Scientist: The target is the J domain of human DnaJ homolog subfamily C member 25: DCYEVLGVSRSAGKAEIARAYRQLARRYHPDRYRPQPGDEGPGRTPQSAEEAFLLVATAYETLKDEETRKDYDYML

The starting minibinder is: SMDEAIDRFVAFLARIARKIQKALGAKLSDAEKEVIFRAELTSFLKKNGAPPVSEEKFDSLFRQLVRGSQ

Modelled complex:
């Protein structure tokens, strides 16, 4: 779920969510990821890093504004 | 019903895809949308105690997502 993706609690505030996003996006952002031979697992390959970034971005867009966050929490 | 819940979730993800596209200033490819959708739908079904959908049903729902994300 989005909270688990960002590693924050369900009660996290806007600032905590934004900080978590920035840390994870920095790790997985296409401009910063550099593939290494033999890397396997989540975020360890160019394809895997792109996928991780998309999931992190999805979590942030879901939680970053109150209207969208309320809709998401209702569906859980 | 679970089908109704899935449909609402697909509509929600289409909204999120549109928000991501606006933030990035670029359109997500179908491949990128599928990555998001497969992961998010799998998680949603698990949280609701539902089994995975067939690939035929997945394709139908994915087309629904793509249409809604335009």
């Amino acid at each position: 779920d989005c909270y688990e993706v960002l590693g924050v609690s369900r009660s996290a505030g806007k600032a905590e969510i934004a900080r978590a996003y920035r840390q994870l996006a920095r790790r997985y952002h296409p401009d910063r990821y550099r593939p290494q031979p033999g890397d396997e697992g989540p975020g360890r390959t160019p394809q895997s890093a792109e996928e991780a970034f998309l999931l992190v971005a999805t979590a942030y867009e879901t939680l970053k504004d109150e209207e969208t966050r309320k809709d998401y929490d209702y569906m859980l | 019903s679970m089908d109704e819940a899935i449909d609402r979730f697909v509509a929600f993800l289409a909204r999120i895809a549109r928000k991501i596209q606006k933030a990035l200033g670029a359109k997500l490819s179908d491949a990128e949308k599928e990555v998001i959708f497969r992961a998010e739908l799998t998680s949603f079904l698990k949280k609701n105690g539902a089994p995975p959908v067939s690939e035929e049903k997945f394709d139908s729902l994915f087309r629904q997502l793509v249409r809604g994300s335009q």

All structures and binding outcomes here are computational predictions, not measurements.

Should I prioritize F12L, R15Y and K47R together?

Colleague: No, predicted binding falls sharply. The binder's Phe12 lies against target Thr62, Thr68, Asp71, Tyr72 and Met75, whereas leucine reaches only Asp71 and Met75. Tyr15 loses arginine's salt bridge to target Asp71, while Arg47 preserves the bridge to target Asp1. Either loss could contribute.

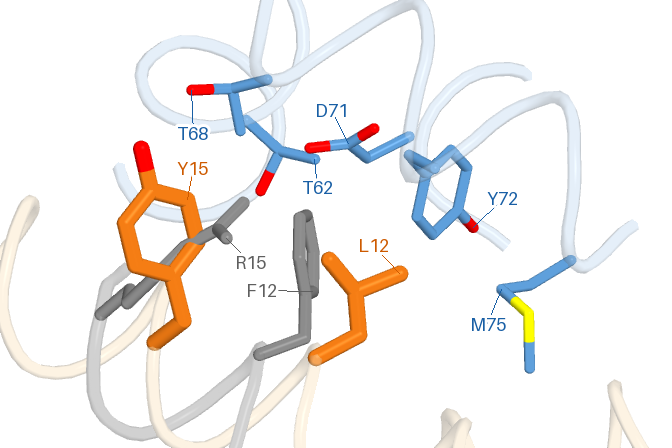
F12L and R15Y, with old side chains gray, new ones orange, and target Thr62, Thr68, Asp71, Tyr72 and Met75 blue. In every panel, a dashed line is a polar contact in that particular model; the text follows the consensus of the predictions, so the two can differ.

Scientist: What verdict would you give R15K?

Colleague: Unfavourable; modelled binding goes down. Lysine still pairs with target Asp71, so charge alone doesn't explain it. Elsewhere, binder Ile36 and Glu40 leave target Thr58, though other contacts form.

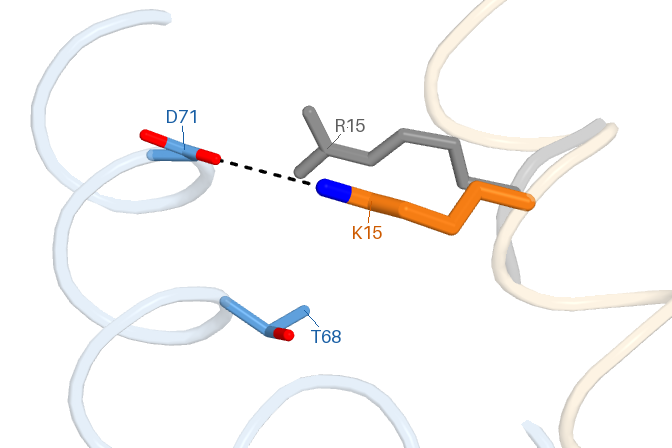
R15K beside target Thr68 and Asp71.

Scientist: Is combining F12R, K19H and V35Y deleterious?

Colleague: Yes, severely so in the prediction, and the binder has no reliable placement. The mutations remove the Phe12 ring, replace the lysine paired with target Asp65, and enlarge the residue against target Glu51. Their effects can't be separated.

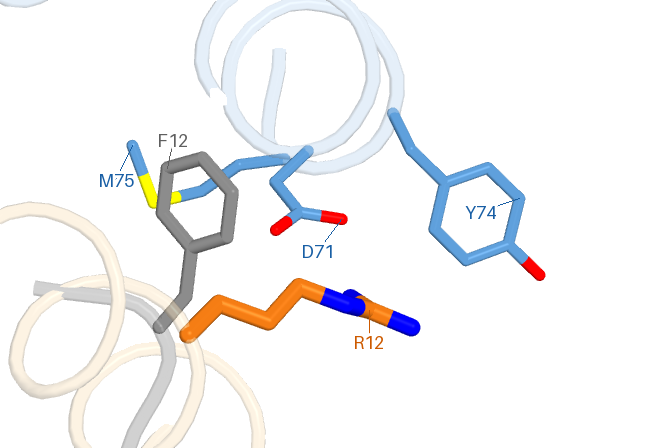
F12R near target Asp71, Tyr74 and Met75, with the old binder laid onto the new pose.

Scientist: Should I prioritize F12I alone?

Colleague: No, expected binding falls. Ile12 touches target Tyr74 and Met75, giving up the ring's other partners. The binder shifts, and its Ile16 moves from target Thr58, Glu61 and Thr62 to Thr68 and Asp71. Hydrophobicity seems insufficient here without the ring's broad face.

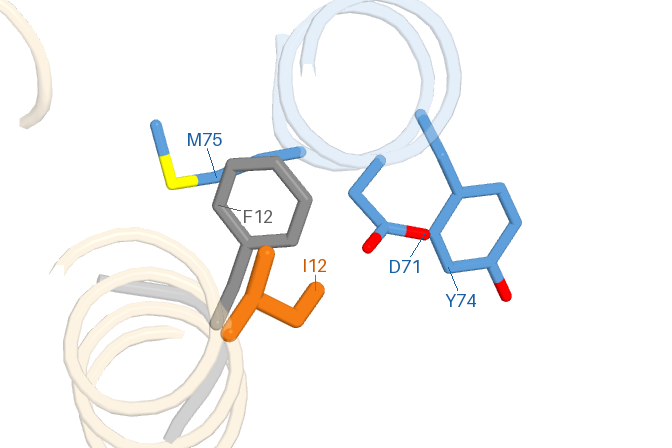
F12I near target Asp71, Tyr74 and Met75, with the old binder superimposed on the new pose.

Scientist: What's your verdict on K19Y, V35Y and F44M?

Colleague: Very unfavourable; computed binding drops steeply. Tyrosine cannot reproduce the salt bridge from binder Lys19 to target Asp65, which may contribute, but the complex is too uncertain to assign new contacts.

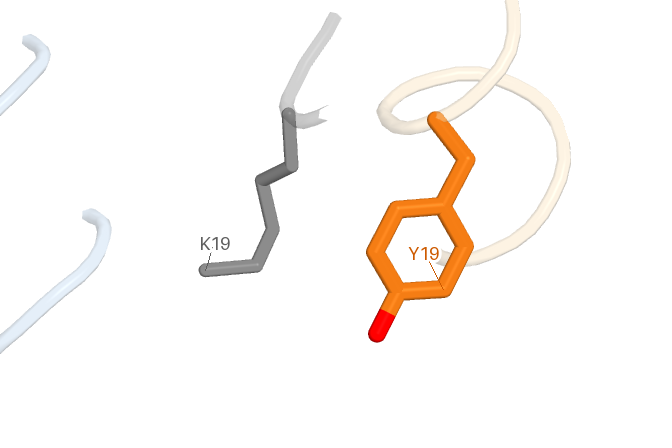
K19Y, with the old binder laid onto the new pose.

Scientist: Is I20R deleterious to binding?

Colleague: Yes, the predicted loss is large. Binder Ile20 rests against target Thr58 and Glu61. Arginine keeps Thr58 and hydrogen-bonds to target Thr62, but binder Phe12 loses target Thr62 and Thr68, and binder Arg15 loses its salt bridge. The long, charged side chain apparently fits at its neighbours' expense.

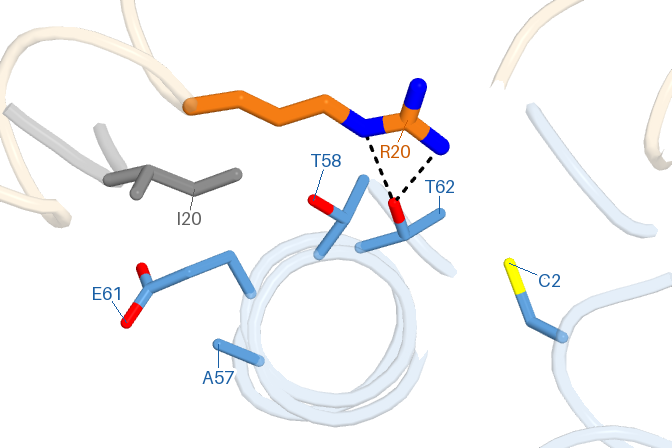
I20R among target Cys2, Ala57, Thr58, Glu61 and Thr62.

Scientist: Would you prioritize a variant with I16H, K19N and E40T?

Colleague: No, predicted binding is far weaker, with no dependable docking arrangement. In the baseline, Ile16 covers target Thr58, Glu61 and Thr62, Lys19 pairs with target Asp65, and Glu40 touches Thr58. Losing nonpolar packing and a charge pair is a plausible cause.

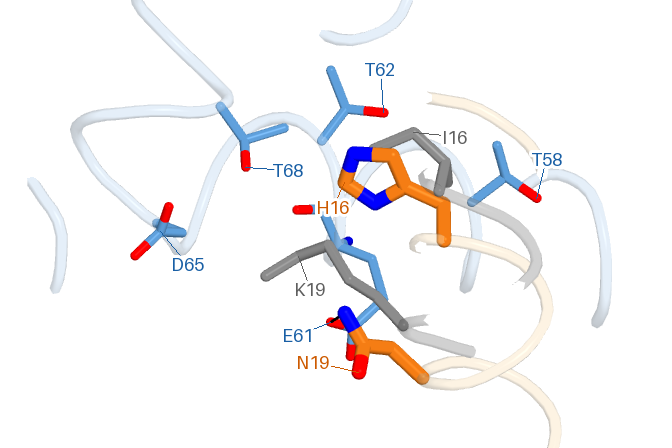
I16H and K19N with target Thr58, Glu61, Thr62, Asp65 and Thr68.

Scientist: How would you judge F12I, I16N and E40S?

Colleague: Unfavourable; modelled binding goes far down, and the binder's position is unresolved. F12I already hurts alone. Putting polar asparagine at position 16, a helical turn away, may further erode the same hydrophobic face.

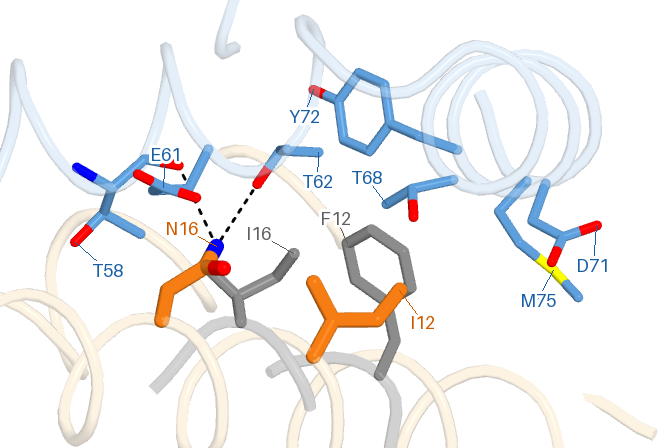
I16N and F12I with target Thr58, Glu61, Thr62, Thr68, Asp71, Tyr72 and Met75.

Scientist: Is I20V deleterious?

Colleague: No, it is predicted to be advantageous, and this variant becomes the baseline. Valine keeps target Glu61 and exchanges Thr58 for Ala57. Binder Leu24 now reaches target Phe53, although binder Glu40 loosens from Thr58. A smaller nonpolar side chain may let the first helix settle more comfortably.

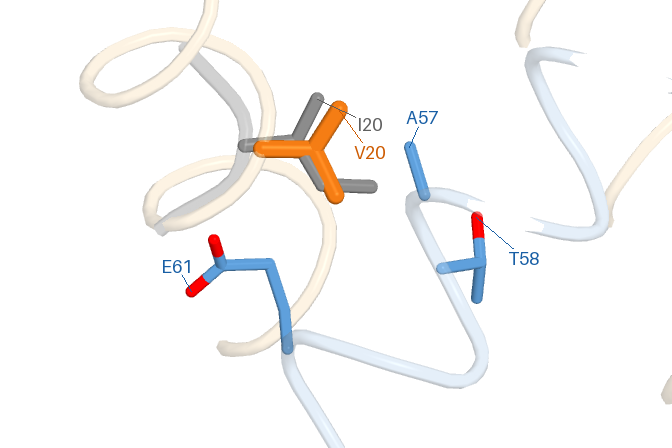
I20V beside target Ala57, Thr58 and Glu61.

Scientist: Should I prioritize adding R15M, V20F and N48V?

Colleague: No, computed binding falls sharply, leaving no trustworthy pose. Methionine removes the charge that pairs with target Asp71, and phenylalanine may crowd target Ala57 and Glu61 where valine fits. Both explanations are inferences.

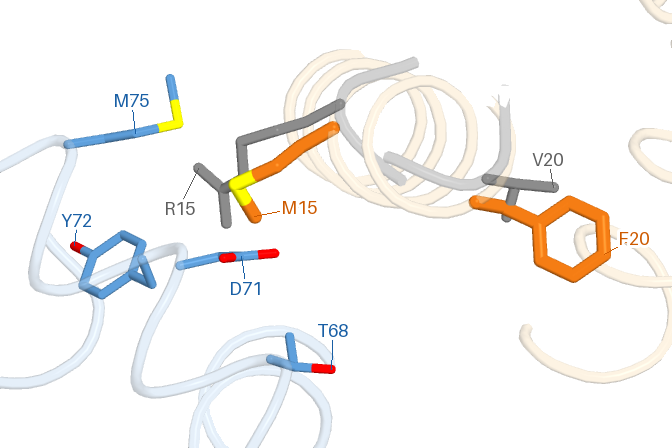
R15M and V20F with target Thr68, Asp71, Tyr72 and Met75, the old binder overlaid on the new pose.

Scientist: What verdict would you give R8K, K27P and N48H?

Colleague: Favourable; predicted binding goes up, and all three join the baseline. Binder Asn48 only grazes target Met75, whereas histidine hydrogen-bonds to its backbone and leans on target Leu76. Binder Phe44 also gains Leu76. Position 8 remains peripheral, and loop position 27 has no consistent partner. His48 offers the most direct explanation, though this variant doesn't isolate it.

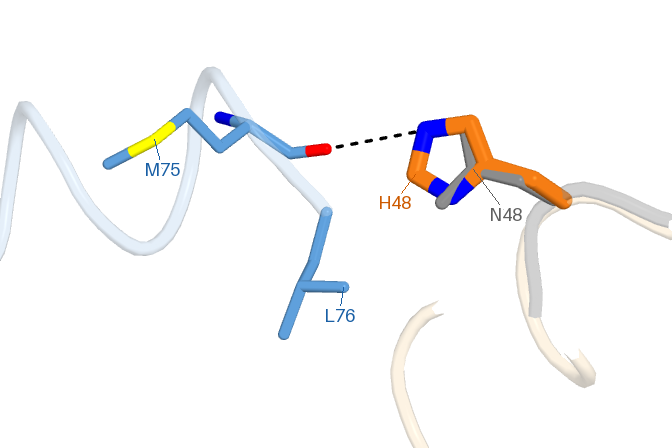
N48H beside target Met75 and Leu76.

Scientist: Are V35I, F44L and H48N deleterious together?

Colleague: No, they are about neutral in the prediction, so the baseline stays. Ile35 keeps target Glu51, Leu44 keeps target Leu76 but loses Met75, and Asn48 gives up the backbone hydrogen bond. Binder Phe9 gains target Tyr72. Either something compensates or that bond matters less than it appears to.

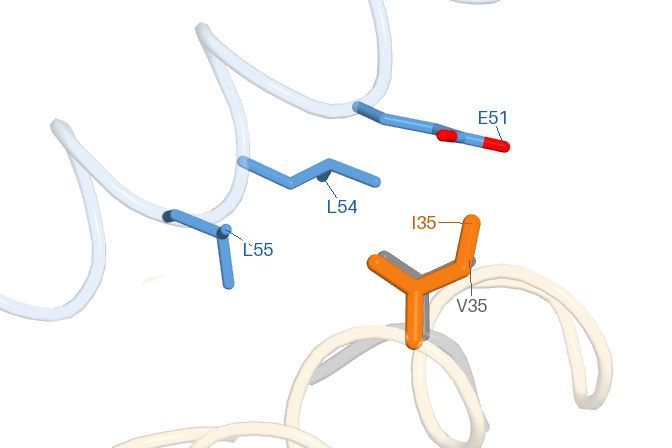
V35I near target Glu51, Leu54 and Leu55.

Scientist: Should L24F, E40M and K47A be a priority?

Colleague: Yes, modestly; expected binding rises slightly, and all three are carried forward. Phe24 extends leucine's contact with target Phe53 to Leu54 and Ala57. Met40 settles against target Cys2 and Thr58, which glutamate only brushes in the baseline. Ala47 keeps target Leu76 but forfeits the salt bridge to Asp1. The added nonpolar packing may just outweigh the losses.

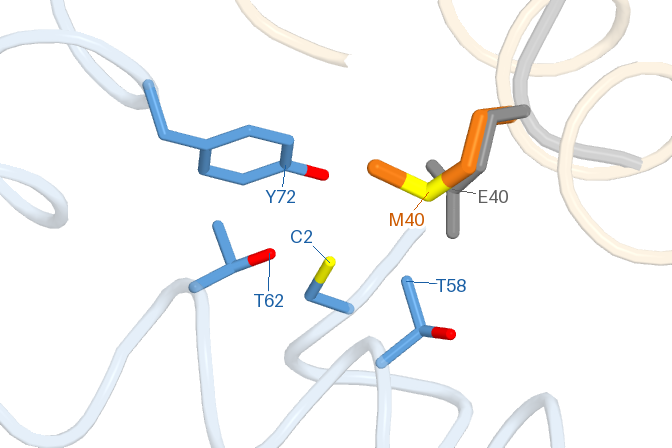
E40M among target Cys2, Thr58, Thr62 and Tyr72.

Scientist: What's the verdict on H48L?

Colleague: Neutral; modelled binding is essentially flat, and the baseline keeps His48. Leucine's side chain cannot hydrogen-bond to the backbone of target Met75 and hardly reaches that residue. Other contacts rearrange, with binder Ile16 gaining target Thr58 and binder Ala47 losing target Leu76. The hydrogen bond looks dispensable.

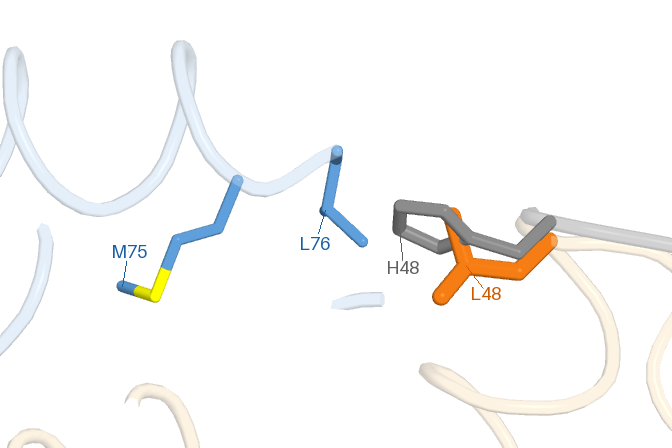
H48L beside target Met75 and Leu76.

Scientist: Is the combination of R18K, K33I and F58Y deleterious?

Colleague: No, it is predicted to be neutral, and the baseline is unchanged. None of these positions consistently touches the target before or after. Binder Lys19 loses its bridge to target Asp65 amid shifts in packing, so that pair may not be essential.

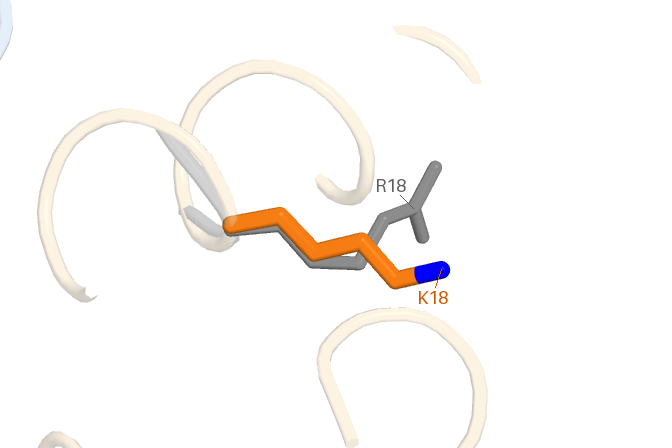
R18K on the binder.

Scientist: Should I prioritize V20Y, E32Y and F44L?

Colleague: No, computed binding falls steeply, and no reliable complex emerges. Replacing binder Glu32 removes a negative charge near target Glu50, which might help alone. However, Tyr20 adds bulk where valine meets target Glu61, and Leu44 removes a ring from target Met75. Crowding at position 20 would fit the arginine and phenylalanine variants, but isn't isolated here.

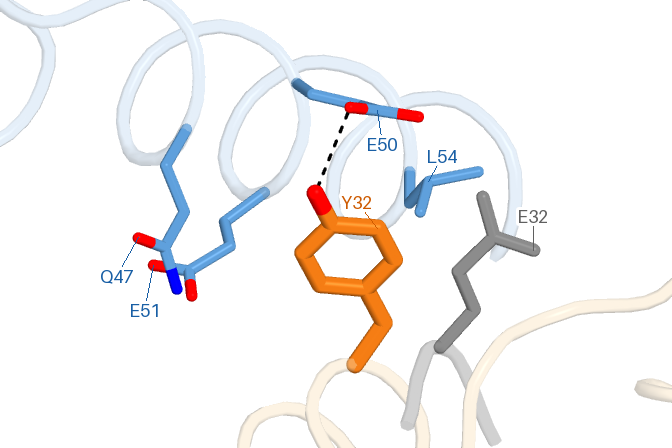
E32Y near target Gln47, Glu50, Glu51 and Leu54.

Scientist: Which design ranks best overall?

Colleague: The one carrying R8K, I20V, L24F, K27P, E40M, K47A and N48H. It has a confidently modelled interface and is predicted to bind far better than the start. Its sequence is: SMDEAIDKFVAFLARIARKVQKAFGAPLSDAEKEVIFRAMLTSFLKAHGAPPVSEEKFDSLFRQLVRGSQ

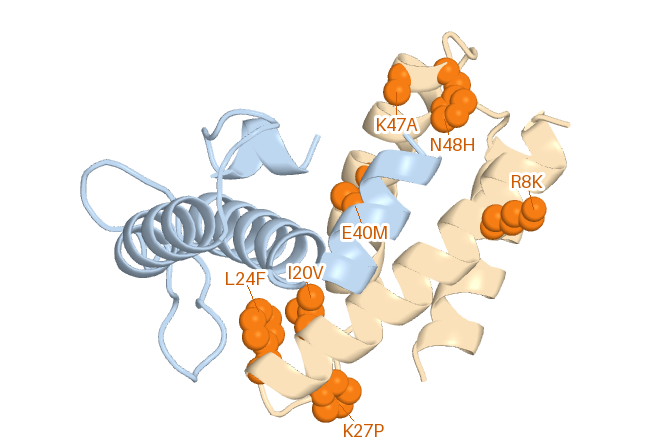
The final complex, with the target pale blue, the binder pale orange, and side chains that differ from the start as orange spheres.

Scientist: What does this target want from a binder?

Colleague: The predictions favor a hydrophobic face along the binder's first helix. That means aromatic Phe12 spanning the target patch around Thr68, Tyr72 and Met75, aliphatic Ile16 against target Glu61 and Thr62, and small Val20 beside Glu61. Positive residues flank that face: Arg15, preferred over lysine, meets target Asp71, and Lys19 meets target Asp65, though its importance is less certain.

Further nonpolar packing, from Phe24 onto target Phe53, Leu54 and Ala57 and from Met40 onto target Cys2 and Thr58, is slightly favored, with support only from a combined variant. Binder position 48 accepts histidine or leucine.

The predictions argue against trading the ring at 12 for an aliphatic side chain or placing arginine at 20. Combined variants also caution against aromatics at 20, polar residues at 16 and uncharged residues at 15. Above all, they favor keeping the first helix's contacts intact over adding a hydrogen bond that disturbs them.